The target is a LysM domain-containing protein from Gammaproteobacteria, and the sequence used may be only one domain of it.

Target sequence: MQNSNTSQQKISHIVKSGDTLWDIARKYKISTKQLAKWNGMAPGDMLHPGKTLVVWQESGVTSGVTKKLTYTVRNGDSLSLIASKFNVKVSDIGKWNSLNTKRYLQPGQKLKLYVDVTRLNASS

The site on the target is mostly loop, taking in Ser17 to Thr20, Ser31 and the stretch from Met41 to Pro49. Helices contribute Trp22, Thr32 and Lys33, and a strand adds Lys51.

The binder is a nanobody, numbered sequentially along its chain and not by an antibody scheme.

Starting sequence: QVQLVESGGRLVQTGGSLRLSCAASGDTFSIASMGWFRQAPGKEREFVAAIRWGPGRTYYADSVAGRFTISRDNAKNTVALQMNSLKPEDTAIYYCAAHVRISGDRYRYYWGQGTQVTVSS

The predicted pose of the binder on its target:
Amino acid sequence: MQNSNTSQQKISHIVKSGDTLWDIARKYKISTKQLAKWNGMAPGDMLHPGKTLVVWQESGVTSGVTKKLTYTVRNGDSLSLIASKFNVKVSDIGKWNSLNTKRYLQPGQKLKLYVDVTRLNASS
Amino acid sequence: QVQLVESGGRLVQTGGSLRLSCAASGDTFSIASMGWFRQAPGKEREFVAAIRWGPGRTYYADSVAGRFTISRDNAKNTVALQMNSLKPEDTAIYYCAAHVRISGDRYRYYWGQGTQVTVSS
Repeated sequence: MQNSNTSQQKISHIVKSGDTLWDIARKYKISTKQLAKWNGMAPGDMLHPGKTLVVWQESGVTSGVTKKLTYTVRNGDSLSLIASKFNVKVSDIGKWNSLNTKRYLQPGQKLKLYVDVTRLNASS
Repeated sequence: QVQLVESGGRLVQTGGSLRLSCAASGDTFSIASMGWFRQAPGKEREFVAAIRWGPGRTYYADSVAGRFTISRDNAKNTVALQMNSLKPEDTAIYYCAAHVRISGDRYRYYWGQGTQVTVSS
């Protein structure tokens, strides 16, 4: 019953040469045993470069019911305004959309947002 | 500390067979799996085959599945790679590897010096 109201994101991690399960588990802040279990492996198994590993990450950023939204940027929007509107962090929008230091949005630009629909009007 | 010594690499004709061997010594009780990687000139080292040390489960790269067989001899801490139906594309330096538990759930690779396999047309 541990999955009630818990939001999990499936991440596909492509193994690079030299990776160990331990290194990858640290990157995603999960245990090596858990990562191995999700992928039908033992912690001591050799990784194959190019293999795709499934990572399940419990959201520390969002909770409850997470819904993927596509938001179309309007005139006058900024990342701060959009983040406030959907009760998410600016850094998360950047992560989800591979945005870096560029702070100007183009009207009509589409952004992926992962929003907890149960907390849309919640403050911090 | 684990030391790995490969042997058996040589020149063979296309369609031929070859058996590589790798002996492990040192702290072998910490070995979780052993296997083989290979590296052709100008290419990155790629996985070939592995065997889990305890239960003996084996794993193969798609490019060698059905042609290569990895096996082990626990009494001698030795793994072998039987390579059948060899192709020129199998030409490479073959490296024995051990995936060794160093603490908790942290593991490290140890490598042999490599043994050259050359498959002529």

All structures and effects on binding described here are computed, and none comes from an experiment. Each mutant carries one replacement and is compared with the template, the best design up to that point. The first template is the starting design, which has no reliable modelled position on the target.

## Mutant 1: position 59

Leucine in place of Tyr59, in the binder's CDR2, is predicted to leave binding about the same. The side chain loses its ring and hydroxyl but stays large and hydrophobic. Neither version docks convincingly, and the template is kept.

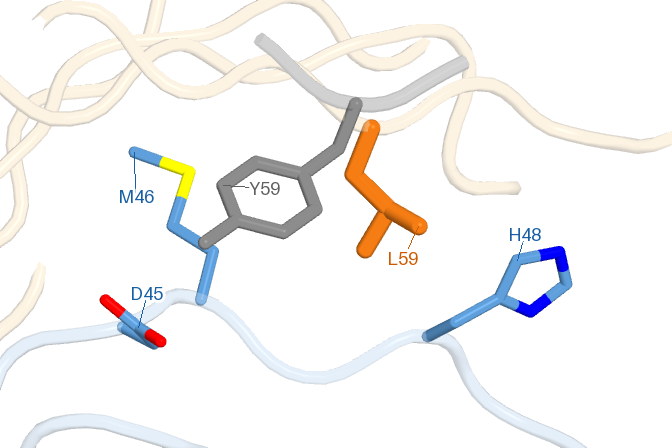
Leucine (orange) in place of the binder's Tyr59 (gray), with target residues Asp45, Met46 and His48 in blue, the colours used in every close-up. Each close-up shows one of several predicted models, with close polar atoms joined by dashes; the text follows the consensus of the predictions, so the two can differ.

## Mutant 2: position 99

With tyrosine in place of His99, in CDR3, predicted binding hardly changes. One polar ring gives way to a larger one, and the nanobody's placement remains uncertain, so there are no dependable contacts to compare. Histidine stays.

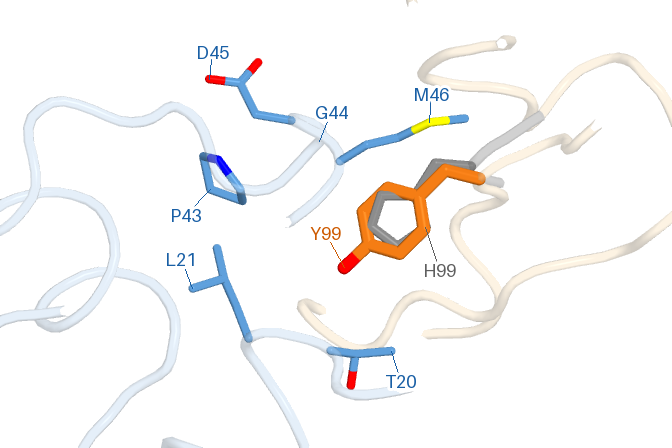
Tyrosine in place of the binder's His99, with target Thr20, Leu21 and Pro43 to Met46.

## Mutant 3: position 107

Glutamate in place of Tyr107, also in CDR3, is predicted to weaken binding and is dropped. It trades a broad aromatic surface for a negative charge that is costly to bury. That could matter, but neither design has a settled pose in which to check it.

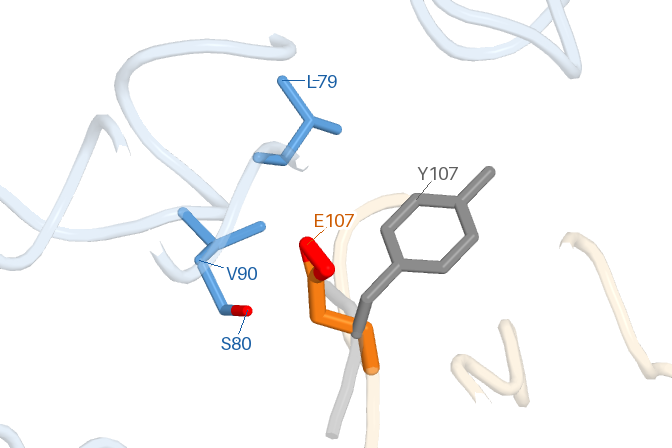
Glutamate in place of Tyr107, with the old binder overlaid on the new pose and target Leu79, Ser80 and Val90 drawn.

## Mutant 4: position 35

Predicted binding falls with lysine in place of Gly35, at the end of CDR1. A long, charged side chain may be hard to fit where there was none. This is only an inference, since docking is uncertain before and after, and the template keeps glycine.

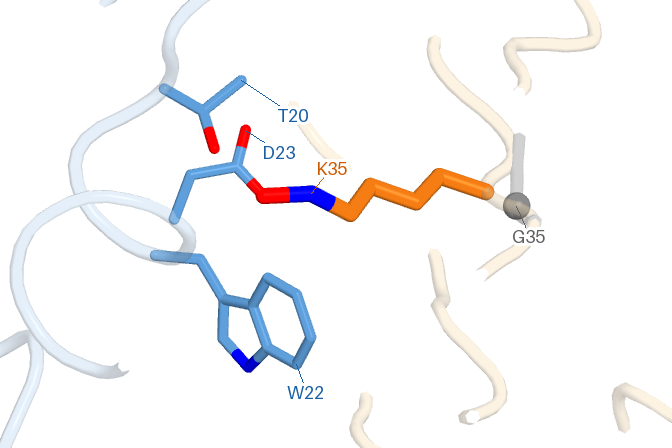
Lysine in place of Gly35, with the old binder overlaid on the new pose and target Thr20, Trp22 and Asp23 drawn.

## Mutant 5: position 52

Glutamate in place of Arg52, in CDR2, is expected to weaken binding. The replacement reverses the charge and shortens the side chain. With no trustworthy pose for either design, the loss cannot be traced to a particular contact. Arginine is retained.

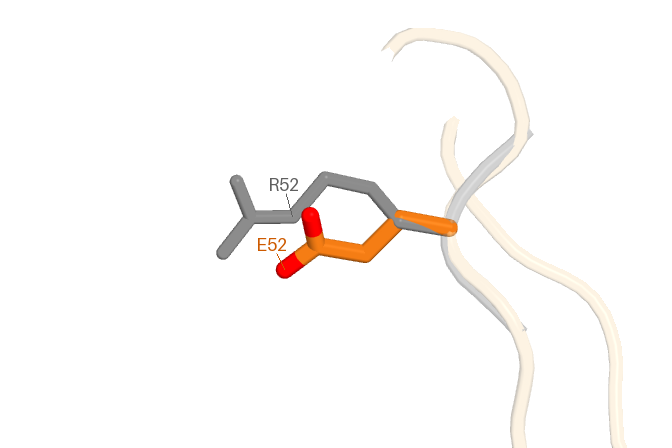
Glutamate in place of Arg52, with the old binder overlaid on the new pose and no target residue near enough to draw.

## Mutant 6: position 106

Serine in place of Arg106, in CDR3, is predicted to weaken binding. It removes both a positive charge and most of a long side chain. The unsettled models cannot say which matters more, and the template is unchanged.

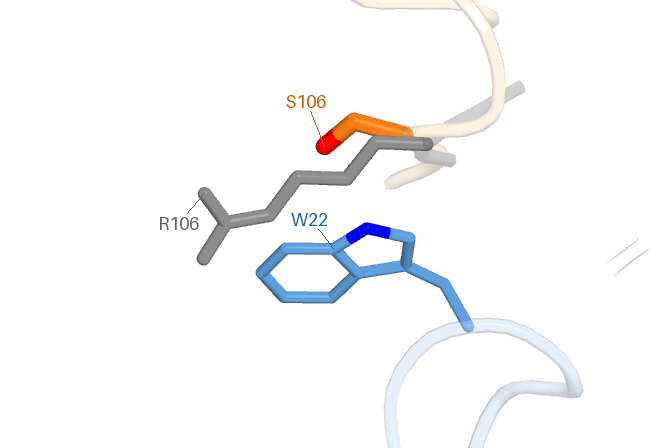
Serine in place of Arg106, with the old binder overlaid on the new pose and target Trp22 drawn.

## Mutant 7: position 59

Asparagine in place of Tyr59 is predicted to strengthen binding. The nanobody now takes up a defined pose, in which Asn59 hydrogen-bonds to the target's His48. A short polar group seems to suit this spot better than tyrosine's long ring or leucine, whose side chain cannot form such a bond. This mutant becomes the template.

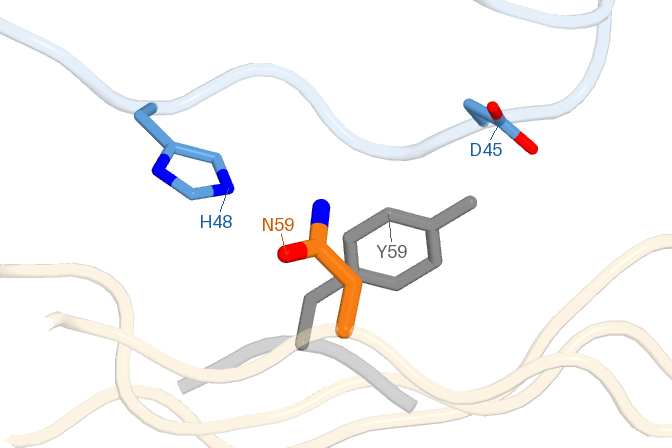
Asparagine in place of the binder's Tyr59, with target Asp45 and His48.

## Mutant 8: position 109

Serine in place of Tyr109, in CDR3, is predicted to weaken binding severely. In the template, the tyrosine lies against the target's Thr20 and Met46 and hydrogen-bonds to the backbone of Leu47. With serine, the nanobody no longer docks reliably. So small a side chain probably cannot cover that surface, and Tyr109 stays.

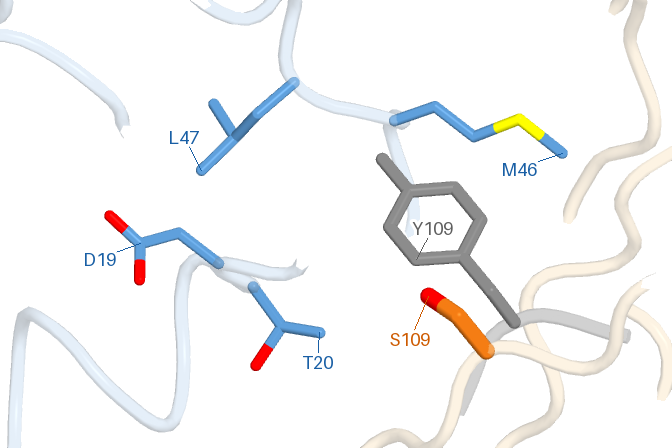
Serine in place of the binder's Tyr109, with target Asp19, Thr20, Met46 and Leu47.

## Mutant 9: position 99

A large gain in binding is predicted for asparagine in place of His99. Like histidine, it hydrogen-bonds to the backbone of the target's Gly44 and Asp45 and rests against Met46, though it no longer presses on Gly44. Farther along CDR3, the binder's Asp105 leaves the target's Lys33, settles against Ser31 and forms hydrogen bonds with Thr32 that involve the backbone of both partners.

The compact amide may preserve the bonds of histidine while letting CDR3 sit more favorably. That would fit the lack of benefit from bulky tyrosine, although it was tried before a pose emerged. Asn99 joins Asn59 in the template.

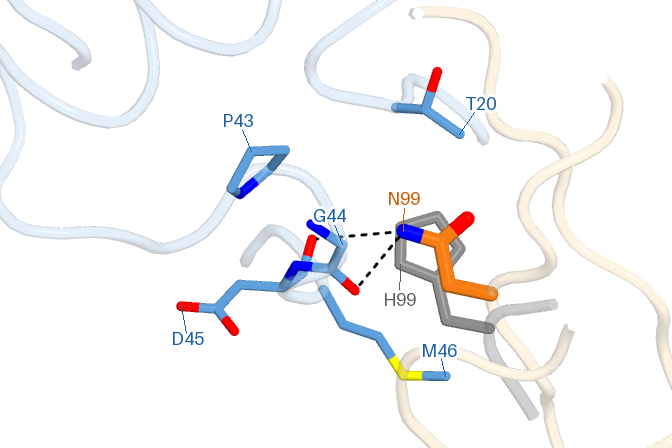
Asparagine in place of the binder's His99, with target Thr20 and Pro43 to Met46.

## Mutant 10: position 106

Tyrosine in place of Arg106 makes little difference to predicted binding. Both side chains lie against the target's Trp22. Given the earlier loss with serine, enough bulk to meet the indole ring appears more important than positive charge. The template keeps arginine.

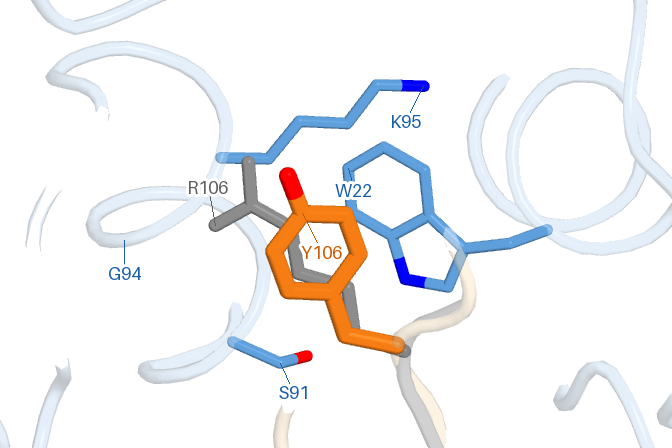
Tyrosine in place of Arg106, with the old binder overlaid on the new pose and target Trp22, Ser91, Gly94 and Lys95 drawn.

## Mutant 11: position 33

Glycine in place of Ser33, in CDR1, is predicted to weaken binding sharply. Serine hydrogen-bonds to the backbone of the target's Gly44, whereas glycine only grazes Gly44 and Met46. The binder's Ala97 also loses contact with Met46, and its Asn99 loses the bond to the Asp45 backbone. The serine hydroxyl seems to hold this target loop in register for neighboring contacts, and it is retained.

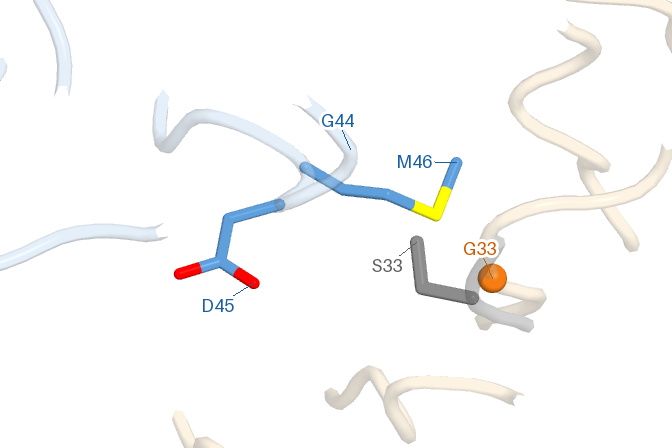
Glycine in place of the binder's Ser33, with target Gly44, Asp45 and Met46.

## Mutant 12: position 97

Predicted binding is essentially level with valine in place of Ala97, at the base of CDR3. Either residue touches the target's Met46. There seems to be room for a slightly larger hydrophobic group, but it finds no new partner, and alanine stays.

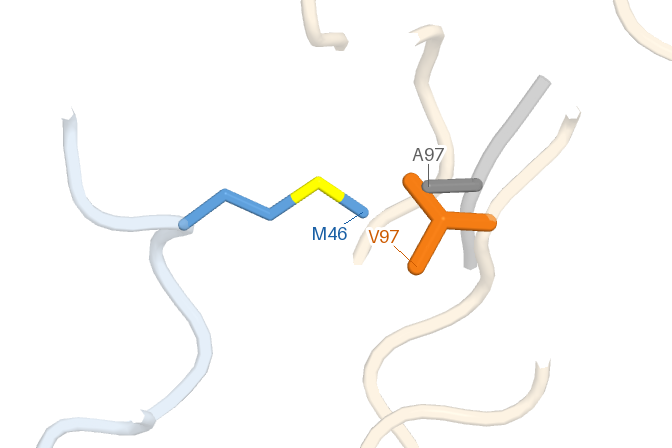
Valine in place of the binder's Ala97, with target Met46.

## Mutant 13: position 57

Serine in place of Arg57, in CDR2, is predicted to strengthen binding. Neither residue makes a lasting contact with the target, so the contacts do not explain the gain. An indirect effect on loop shape or overall charge is possible. Ser57 enters the template alongside Asn59 and Asn99.

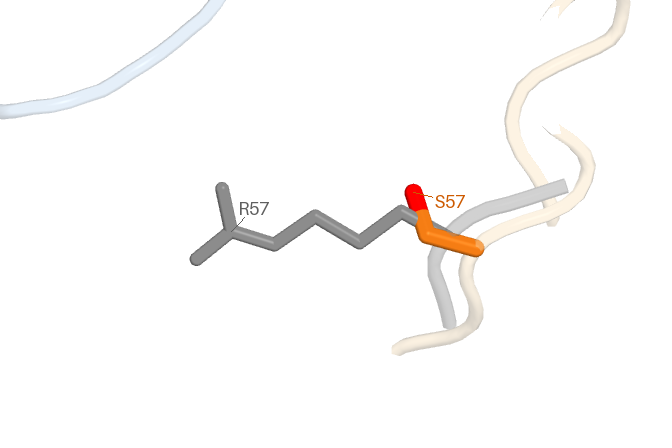
Serine in place of the binder's Arg57, with no target residue near enough to draw.

## Mutant 14: position 52

Lysine in place of Arg52 is predicted to weaken binding greatly. Both form a salt bridge with the target's Asp45, so the contacts alone do not account for the drop. Arginine's flat guanidinium group reaches farther and can engage both oxygens of a carboxylate, which lysine may reproduce poorly. Since glutamate also fared worse, the preference appears to be for arginine itself, and it stays.

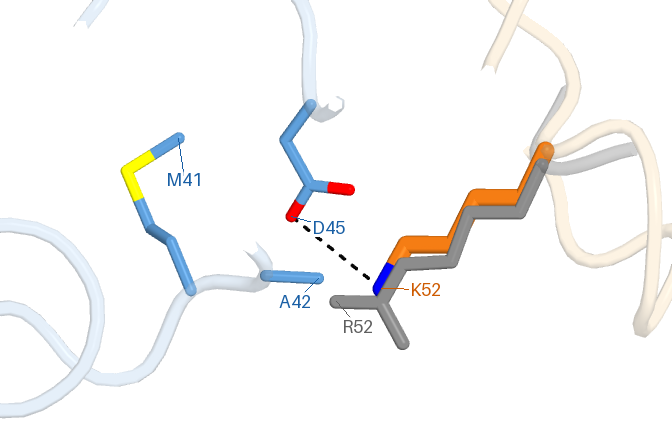
Lysine in place of the binder's Arg52, with target Met41, Ala42 and Asp45.

## Mutant 15: position 109

With isoleucine in place of Tyr109, binding is expected to stay about the same. In this template, tyrosine covers the target's Gly18, Asp19, Thr20 and Met46 and hydrogen-bonds to the backbone of Asp19 and Leu47. Isoleucine keeps only the contact with Thr20.

Set beside the serine result, this suggests that hydrophobic bulk matters more than those hydrogen bonds. The two mutants come from different templates, however, and the later one may be more forgiving. Tyrosine is kept.

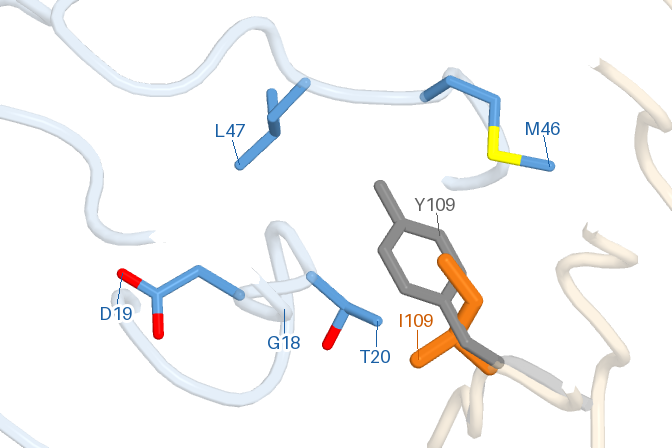
Isoleucine in place of the binder's Tyr109, with target Gly18 to Thr20, Met46 and Leu47.

## Mutant 16: position 59

Aspartate in place of Asn59 is predicted to strengthen binding. The hydrogen bond to the target's His48 persists, now from a side chain of similar shape but negative charge. A carboxylate is a stronger acceptor than an amide, which plausibly explains the gain, especially if the histidine is partly protonated. The template now carries Ser57, Asp59 and Asn99.

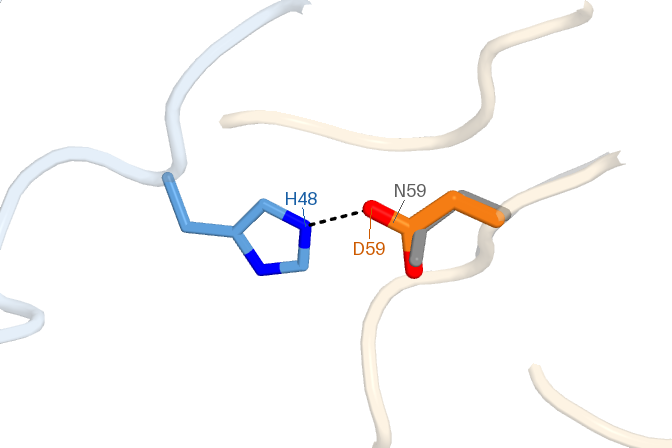
Aspartate in place of the binder's Asn59, with target His48.

## Mutant 17: position 33

Isoleucine in place of Ser33 brings a steep fall in predicted binding. It touches the target's Met46 but gives up the hydrogen bond to the Gly44 backbone. The binder's Ala50 and Asn99 both lose contact with Met46, and Asn99 loses its bond to the Asp45 backbone. Since both glycine and isoleucine do badly, the missing hydroxyl is the likely common cause, perhaps compounded here by crowding. Serine remains.

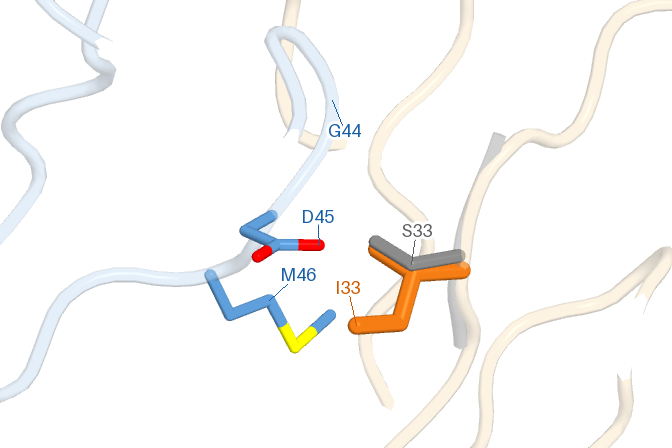
Isoleucine in place of the binder's Ser33, with target Gly44, Asp45 and Met46.

## The resulting design

The best design is mutant 16, with serine in place of Arg57, aspartate in place of Tyr59 and asparagine in place of His99. It has a confidently modelled interface and is predicted to bind far more strongly than the starting design.

Final sequence: QVQLVESGGRLVQTGGSLRLSCAASGDTFSIASMGWFRQAPGKEREFVAAIRWGPGSTDYADSVAGRFTISRDNAKNTVALQMNSLKPEDTAIYYCAANVRISGDRYRYYWGQGTQVTVSS

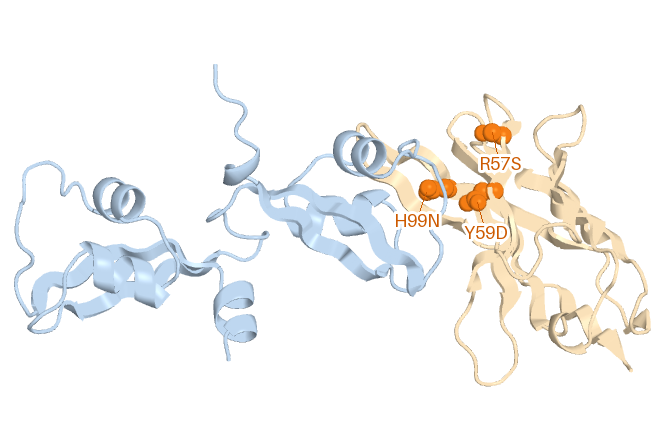
The whole final complex, with the target pale blue, the binder pale orange and the side chains that differ from the start as orange spheres.

## What this target wants

The predictions favor a binder that grips the target loop from Gly44 to His48 with well-fitted polar groups. On the binder, that means serine at 33 for the Gly44 backbone, asparagine at 99 for the Gly44 and Asp45 backbone, arginine at 52 for the Asp45 carboxylate, and a short acceptor at 59, preferably aspartate, for His48.

Hydrophobic contacts surround these bonds. The binder's Phe37, Phe47, Ala50 and Tyr109 gather around the target's Met46, though the first three were never varied. The models favor a bulky side chain at 109, tyrosine or isoleucine, against target Thr20, and a large one at 106, arginine or tyrosine, against Trp22. The binder's Tyr107 lies on target Thr32, Pro43 and Gly44, while its Asp105, also never varied, hydrogen-bonds to Thr32. Position 97 accepts alanine or valine, and serine is favored over arginine at 57 for reasons the contacts leave open.

The predictions argue most strongly against losing the hydroxyl at 33, putting lysine at 52 or shrinking 109 to serine. They also disfavor lysine at 35, glutamate at 52 or 107, and serine at 106, although those results come from designs without a reliable pose.